An arginine projects from a strand of the target, the archaeal glycine cleavage system protein H, offering both a positive charge and a long hydrocarbon stem to an approaching partner. Here that partner was a helical minibinder of 91 residues. All structures and binding outcomes below were computed rather than measured.

Target sequence: MELKSADVLKVGELEFPLDRFYYRGKKSHIWVKSRDGIDEVGMDAFLVHSVGYLNYVSINTGEVKQGKGVGNFESAKFVSRIFSPISGKIIEVNQKALDNPRQINASPYTTWLFKIEPSNPEELKGDDFISSSIELKEWVEADLIELDGE

Starting binder: MNMEKARELLVKAKRALKELEEGDPNEAARELDEVLDEMEKYATFGDAKYVFKVMFYIDAYFQSGGDNEQDLKDIIDANRELIAFMEKLLQ

Backbone model:
Amino acid sequence: MELKSADVLKVGELEFPLDRFYYRGKKSHIWVKSRDGIDEVGMDAFLVHSVGYLNYVSINTGEVKQGKGVGNFESAKFVSRIFSPISGKIIEVNQKALDNPRQINASPYTTWLFKIEPSNPEELKGDDFISSSIELKEWVEADLIELDGE
Amino acid sequence: MNMEKARELLVKAKRALKELEEGDPNEAARELDEVLDEMEKYATFGDAKYVFKVMFYIDAYFQSGGDNEQDLKDIIDANRELIAFMEKLLQ
Repeated sequence: MELKSADVLKVGELEFPLDRFYYRGKKSHIWVKSRDGIDEVGMDAFLVHSVGYLNYVSINTGEVKQGKGVGNFESAKFVSRIFSPISGKIIEVNQKALDNPRQINASPYTTWLFKIEPSNPEELKGDDFISSSIELKEWVEADLIELDGE
Repeated sequence: MNMEKARELLVKAKRALKELEEGDPNEAARELDEVLDEMEKYATFGDAKYVFKVMFYIDAYFQSGGDNEQDLKDIIDANRELIAFMEKLLQ
């Protein structure tokens, strides 16, 4: 069975693989991909597009609740806190990505920021996560309109 | 945004600014962080950048030990920018 376009949602020139979860809480554009009981977390294509080249990223390890700050990022256009999309224990930071944040710009879906052991897996099906490709498209389109109105 | 709620939060942000400048800056920064968390819930995507900027500088301030004058100034400057934005929004 060949891979189909339904495996990746396109909104304009932005791509959103459908093999992961997308967190919209805290105005975030953060993806979560489950892998052998450990979740990888990274920035999606909209976030990278909107903030431009990243100059600084930091992530703290340890226990965190969904929607709480775990680190920060900075680009020429934007600074922000990074929020965890799920509750759990952050057990690993992708130090290569933090040492060279432009890798995130180049490959946002392979350049994870941190790994987390989830403490409440039901959060991935909660209201703060996008539940369908239709909702994903609508959400990204709405945020693109807001970005362009700046 | 609920305009009554936005005006309430603006008053709190202004009080936090005075406390940052004249009071206990660490307590003020922590109180401001709580105000910002509430503001984010009511902001649009485009407006939330002002909130996130203040949050960024609060984090930098405490990561540097909670006594760096430039980091404190950065919180104050970002908070003034947020206040100015909110005042314009609420005209």

At the start, the arginine, Arg81, formed salt bridges with binder Asp33 and Asp59. The binder's third helix lay along the target's strands, with Phe45 at one end reaching the helical target residues Phe46, Asp143 and Glu146. Its second helix presented Asp37 and Glu40 to a target loop bearing Lys26 and Lys27.

## Round 1: K53F+F56V

In the K53F+F56V variant, predicted recognition of the target was far poorer than in the starting design. Binder Lys53 had rested against target Val79, while Phe56 covered Asn72, Glu74, Val79 and Ser80. Afterwards no reliable complex emerged. Valine probably could not replace the broad ring, although either substitution could have been responsible.

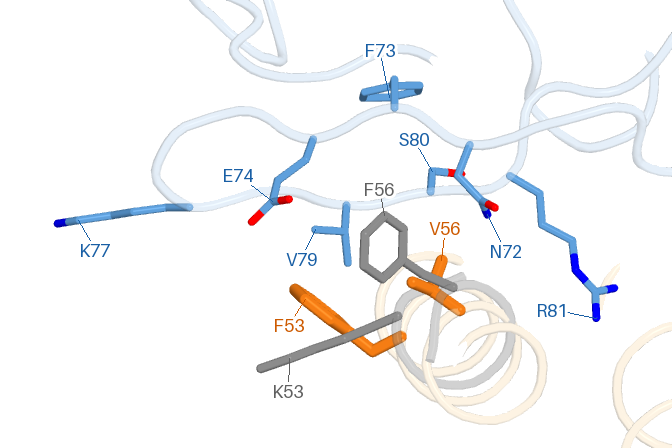
F56V and K53F near target Asn72, Glu74, Val79 and Ser80, with old side chains gray, new ones orange and target residues blue. Each close-up shows one of several predicted models, with close polar atoms joined by dashes; the text goes by what most predictions agree on, which may be fewer bonds.

## Round 2: E40Q+F52G

For E40Q+F52G, computed affinity stayed about level, and the starting design was retained. Binder Gln40 gave up glutamate's salt bridges to target Lys26 and Lys27, but hydrogen-bonded to the Lys26 backbone and touched Phe83. Gly52 lost the ring's contacts with target Lys27, Ser80 and Phe83. Binder Met55 now reached Phe83, perhaps compensating.

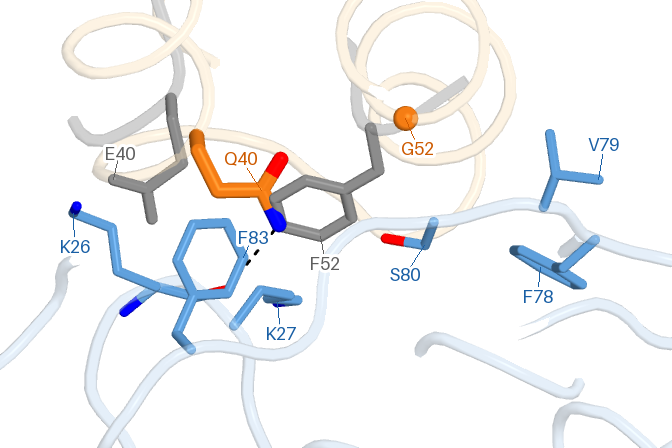
E40Q and F52G beside target Lys26, Lys27, Ser80 and Phe83.

## Round 3: A16K

A16K was predicted to strengthen binding and was carried forward. Neither alanine nor lysine at this first-helix position made lasting contact with the target. Elsewhere, binder Met55 met target Phe83, and binder Gln63 hydrogen-bonded to target Asn72. Any effect was presumably indirect, and the contacts did not reveal its route.

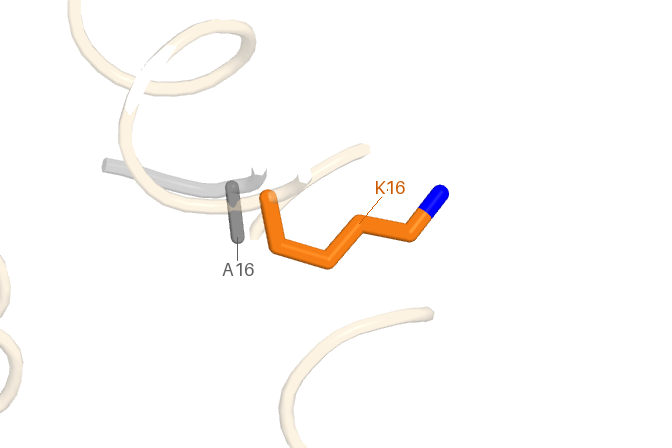
A16K, with no target residue near enough to draw.

## Round 4: F52W

When F52W was applied, modelled binding went down sharply. The tryptophan kept phenylalanine's target neighbours and added Phe78, but binder Glu40 lost its salt bridge and backbone hydrogen bond to target Lys27. The larger ring may have pushed the surrounding interface out of register.

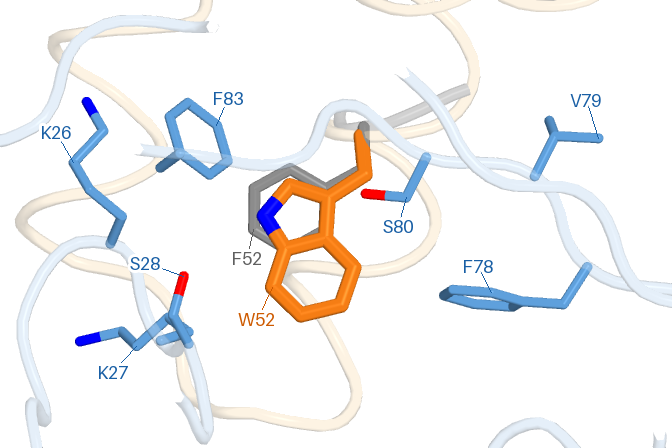
F52W among target Lys27, Phe78, Ser80 and Phe83.

## Round 5: F52K

F52K gave a worse predicted binder. The lysine hydrogen-bonded to the backbone of target Lys26 and Lys27 but no longer touched Phe83. Since glycine had been tolerated alongside E40Q, placing a positive charge near those lysines seemed a likelier problem than losing the ring.

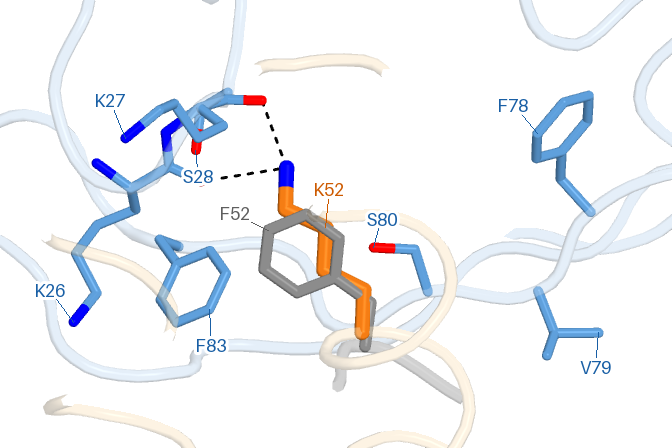
F52K near target Lys26, Lys27, Ser80 and Phe83.

## Round 6: F45G

With F45G, computed recognition was far poorer than in the best design so far. Binder Phe45 had nestled among target Lys27, Phe46, Asp143 and Glu146, and without it the binder found no dependable placement. This single substitution suggested that the ring was an anchor, though glycine may also have loosened the helix.

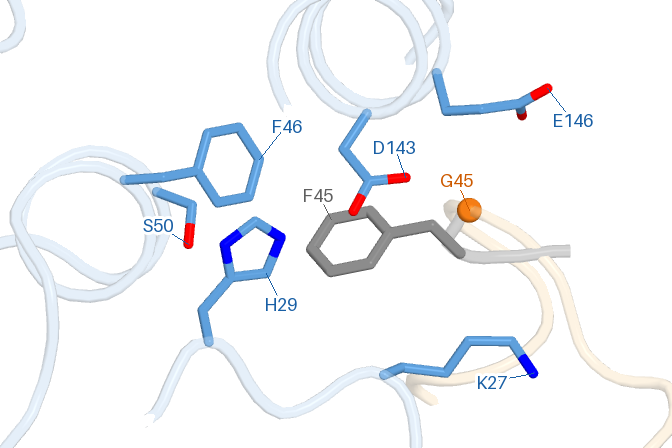
F45G near target Lys27, Phe46, Asp143 and Glu146, with the variant laid onto the earlier design's pose.

## Round 7: E40D+I58T

For E40D+I58T, predicted affinity fell steeply, and the docking became uncertain. Binder Glu40 had engaged target Lys26 and Lys27, whereas Ile58 only grazed Arg81. Aspartate keeps the charge but shortens the reach, and threonine could have weakened the binder's own helix packing. The two effects could not be separated.

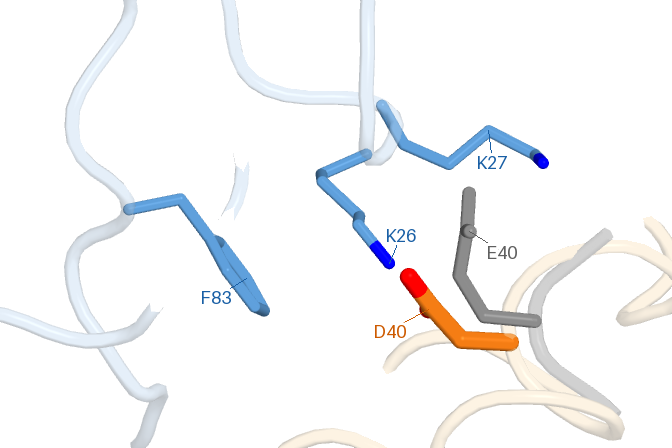
E40D near target Lys26, Lys27 and Phe83, with the variant superposed on the earlier design's pose.

## Round 8: K41Y+A43Y

K41Y+A43Y was expected to weaken binding. Binder Lys41 had brushed target Lys27, while Tyr41 made no lasting contact. Tyr43, in the binder's loop, preserved alanine's backbone hydrogen bond to Lys27, but binder Glu40 lost its polar links to that lysine. The added bulk may have disturbed the fit.

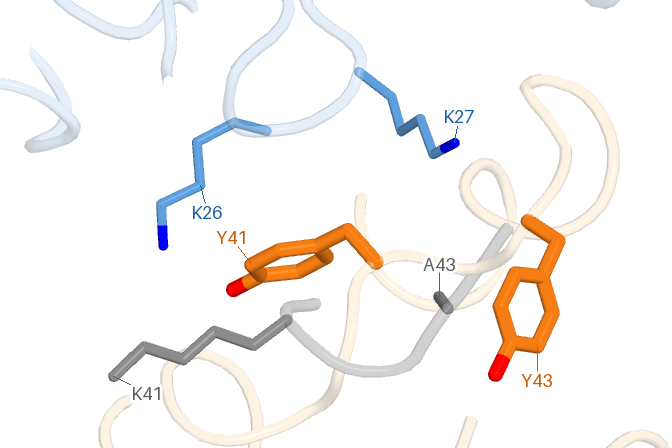
A43Y and K41Y beside target Lys26 and Lys27, with the old binder laid onto the new pose.

## Round 9: E40I+A60K

With E40I+A60K applied, modelled binding went up, and both substitutions were kept. Binder Ile40 could not form salt bridges, yet it still lay against target Lys26 and Lys27 and retained the backbone hydrogen bond to Lys27. Lysine stems are nonpolar, so isoleucine plausibly suited them. Binder position 60 had no persistent target contact before or after, and its share of the gain was unknown.

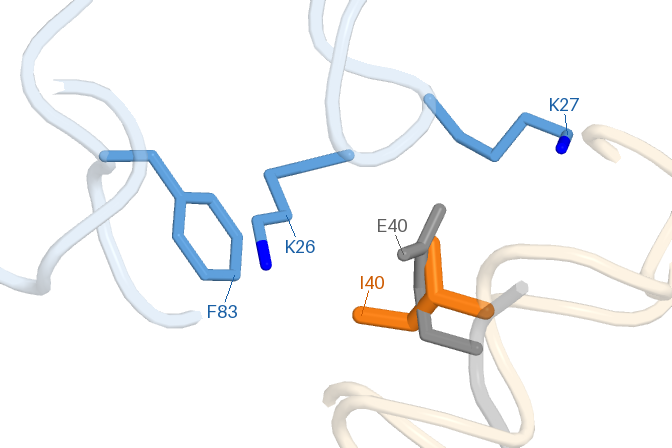
E40I beside target Lys26, Lys27 and Phe83.

## Round 10: A43L+K49M

A43L+K49M made a better predicted binder and became the best design so far. Binder Leu43 kept the backbone hydrogen bond to target Lys27. Met49, like the lysine before it, leaned on target Phe78, and its uncharged, flexible chain may have suited that ring better. Binder Phe45 also traded target Asp143 for Leu47. Neither substitution was tested alone.

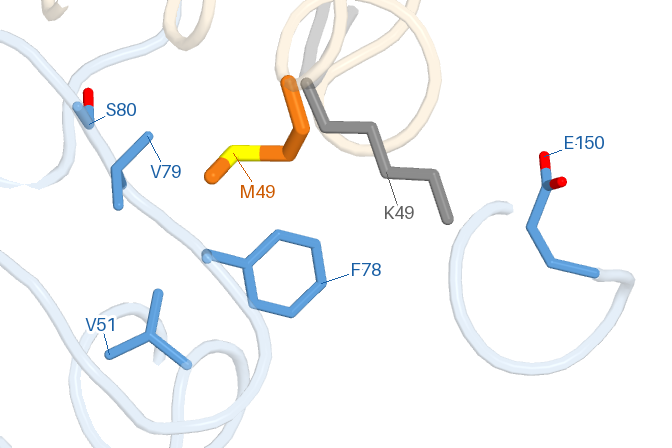
K49M near target Val51, Phe78 and Glu150.

## Round 11: F45K+F52I

In the F45K+F52I variant, predicted recognition was much poorer, with no trustworthy bound arrangement. Binder Phe45 had been surrounded by target Lys27, His29, Phe46, Leu47 and Ser50, while Phe52 met Ser80 and Phe83. A charge in that partly nonpolar niche at position 45 was the likelier cause, given F45G, but Ile52 may have contributed.

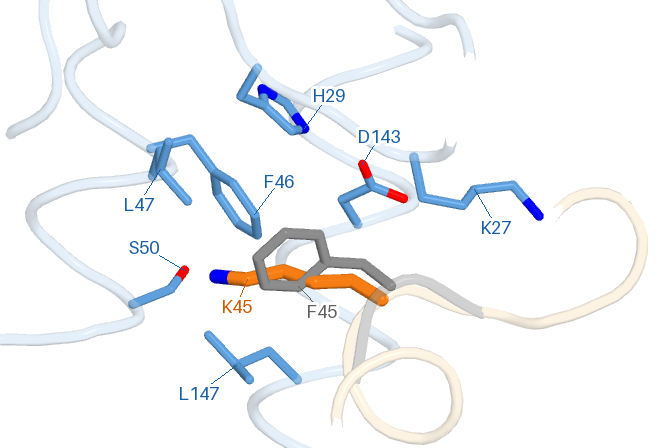
F45K near target His29, Phe46, Leu47 and Ser50, with the variant placed on the earlier design's pose.

## Round 12: T44K

For T44K, computed affinity stayed roughly level, and the substitution was not kept. Like threonine, the lysine in this binder loop touched target Glu146, and binder Phe45 gained a backbone hydrogen bond to that glutamate. No salt bridge appeared, so proximity to an opposite charge was evidently not enough.

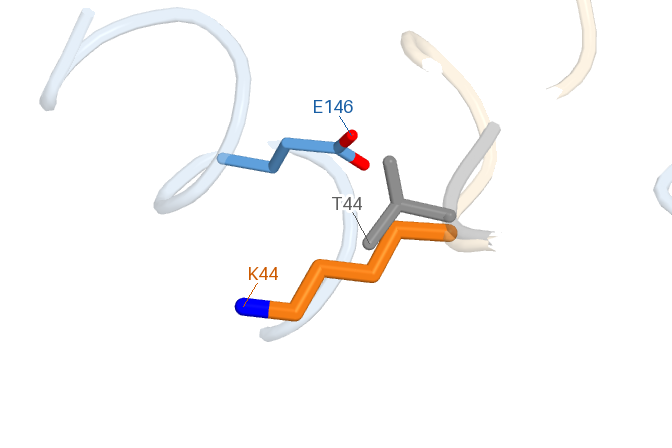
T44K next to target Glu146.

## Round 13: M55D+D59N

M55D+D59N was predicted to weaken binding greatly. Binder Asp55 formed a salt bridge with target Arg81 but lost methionine's contact with Phe83. Asn59 merely touched Arg81, surrendering aspartate's salt bridge and its hydrogen bond to target Asn72. Binder Asp33 also disengaged from Arg81. Relocating the negative charge apparently could not replace the original network.

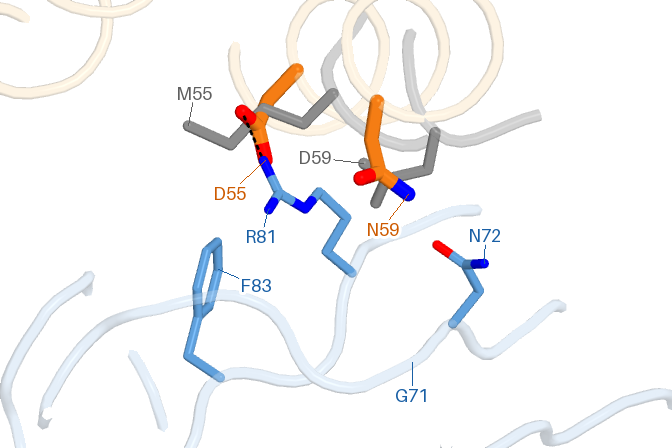
D59N and M55D around target Asn72, Arg81 and Phe83.

## Round 14: Q63S

When Q63S was applied, modelled binding stayed essentially flat, and the binder retained Gln63. The glutamine had hydrogen-bonded to target Asn72, whereas the shorter serine made no stable contact. That bond probably contributed little, as is common for polar contacts that compete with water.

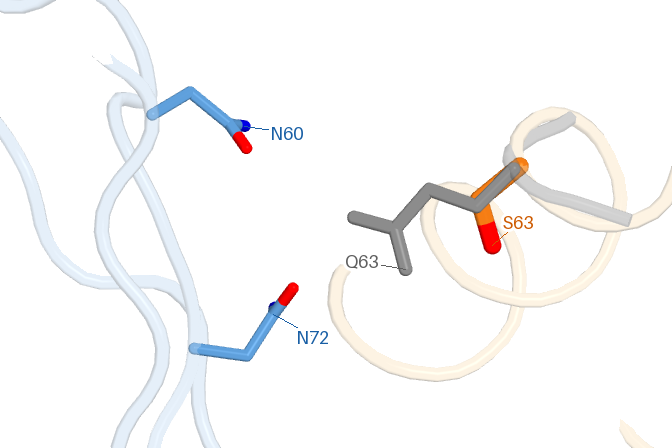
Q63S near target Asn60 and Asn72.

## Round 15: T44H+F52D

T44H+F52D produced a worse predicted binder. Binder His44 maintained threonine's contact with target Glu146. Asp52 still touched target Ser80 but lost Phe83, and binder Ile40 no longer rested against target Lys27. Together with F52K, this suggested that position 52 disfavored either charge, although His44 could not be excluded.

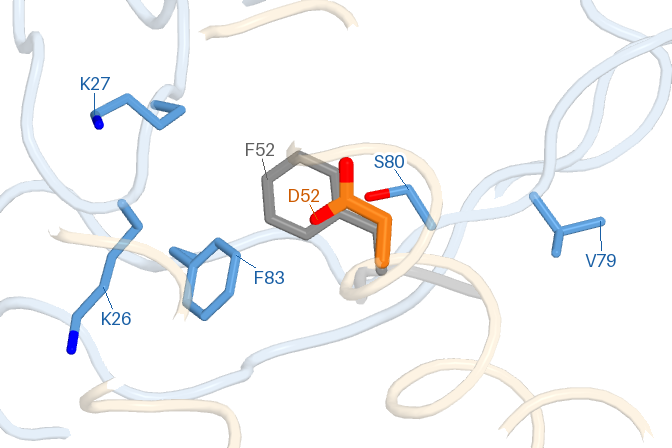
F52D near target Lys27, Ser80 and Phe83.

## Round 16: F45Y+Q63R

With F45Y+Q63R, computed recognition about equalled that of the best design so far, which was retained. Binder Tyr45 occupied much the same niche, hydrogen-bonding to target Ser50 and exchanging Leu47 for Asp143. Arg63 preserved glutamine's bond to target Asn72, while binder Ile40 lost its backbone bond to Lys27. Keeping an aromatic ring at position 45 appeared to matter more than adding a hydroxyl.

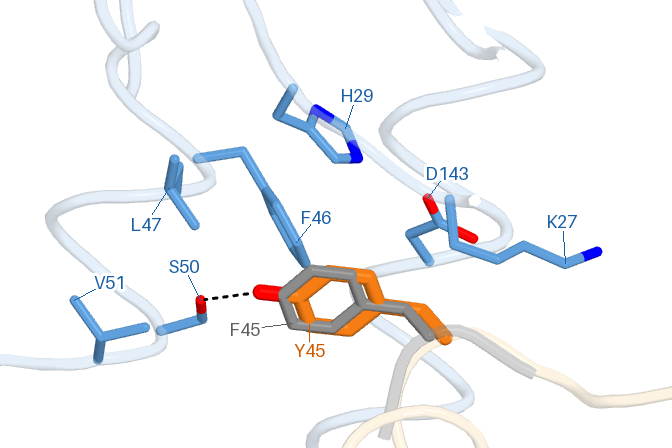
F45Y among target His29, Phe46, Ser50 and Asp143.

## Round 17: M49I+D59N

For M49I+D59N, predicted affinity fell markedly. Binder Ile49 kept methionine's contact with target Phe78. Asn59 hydrogen-bonded to target Asn72 and Arg81 but lacked the salt bridge, and binder Phe52 lost target Phe83. Both variants containing D59N fared much worse, pointing to the charge at position 59, though neither isolated it.

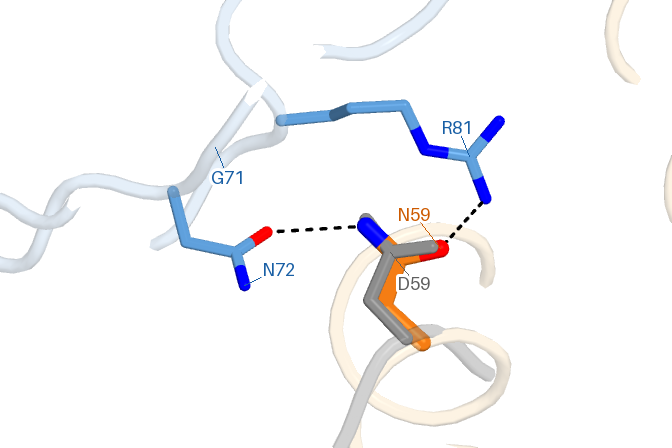
D59N beside target Gly71, Asn72 and Arg81.

## Round 18: I40S+M55R

I40S+M55R was expected to weaken binding severely. Binder Ser40 only skimmed target Lys27, losing isoleucine's fit against the lysine loop. Arg55 made a backbone hydrogen bond to target Arg81, but brought like charges together and gave up methionine's contact with Phe83. Both lost packing and repulsion were plausible causes.

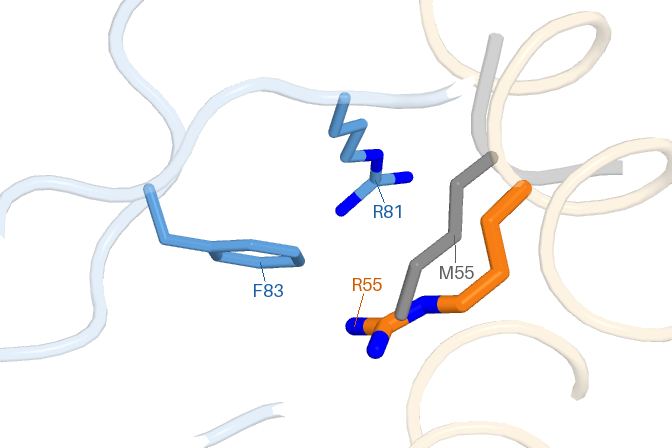
M55R near target Arg81 and Phe83.

## The overall best design

The best design came from round 10 and carried A16K+E40I+A43L+K49M+A60K. Its modelled interface was confident, and it was predicted to bind far better than the starting design.

Final binder: MNMEKARELLVKAKRKLKELEEGDPNEAARELDEVLDEMIKYLTFGDAMYVFKVMFYIDKYFQSGGDNEQDLKDIIDANRELIAFMEKLLQ

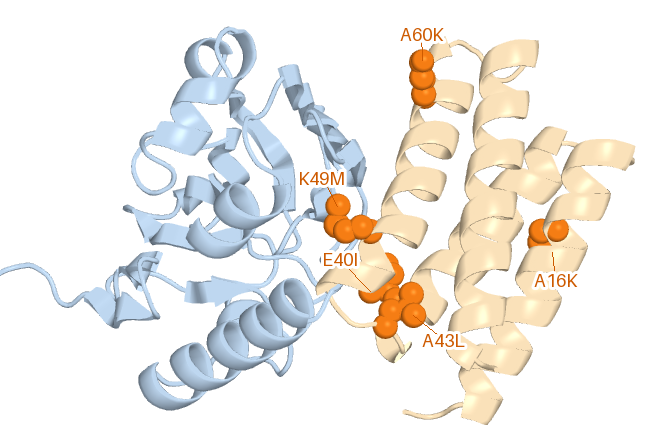
The final complex, with the target pale blue, the binder pale orange and side chains that differ from the start as orange spheres.

The predictions favored an aromatic anchor at binder position 45, against target His29, Phe46, Leu47 and Ser50, with phenylalanine or tyrosine rather than glycine or lysine. Along the target's strands they favored Phe56 over Asn72, Val79 and Ser80, and methionines at 49 and 55 against Phe78 and Phe83 respectively. Target Arg81 was best served by binder Asp59, accompanied by Asp33, with no charge at position 55. At the target's lysine loop, the preferred design combined Asp37 with a nonpolar Ile40 and backbone hydrogen bonds to Lys27. Most of these preferences were inferred from paired substitutions.

Binder positions 44 and 63 appeared permissive. The predictions argued against tryptophan or a charge at 52, a short polar side chain at 40, tyrosines together at 41 and 43, and neutralizing Asp59.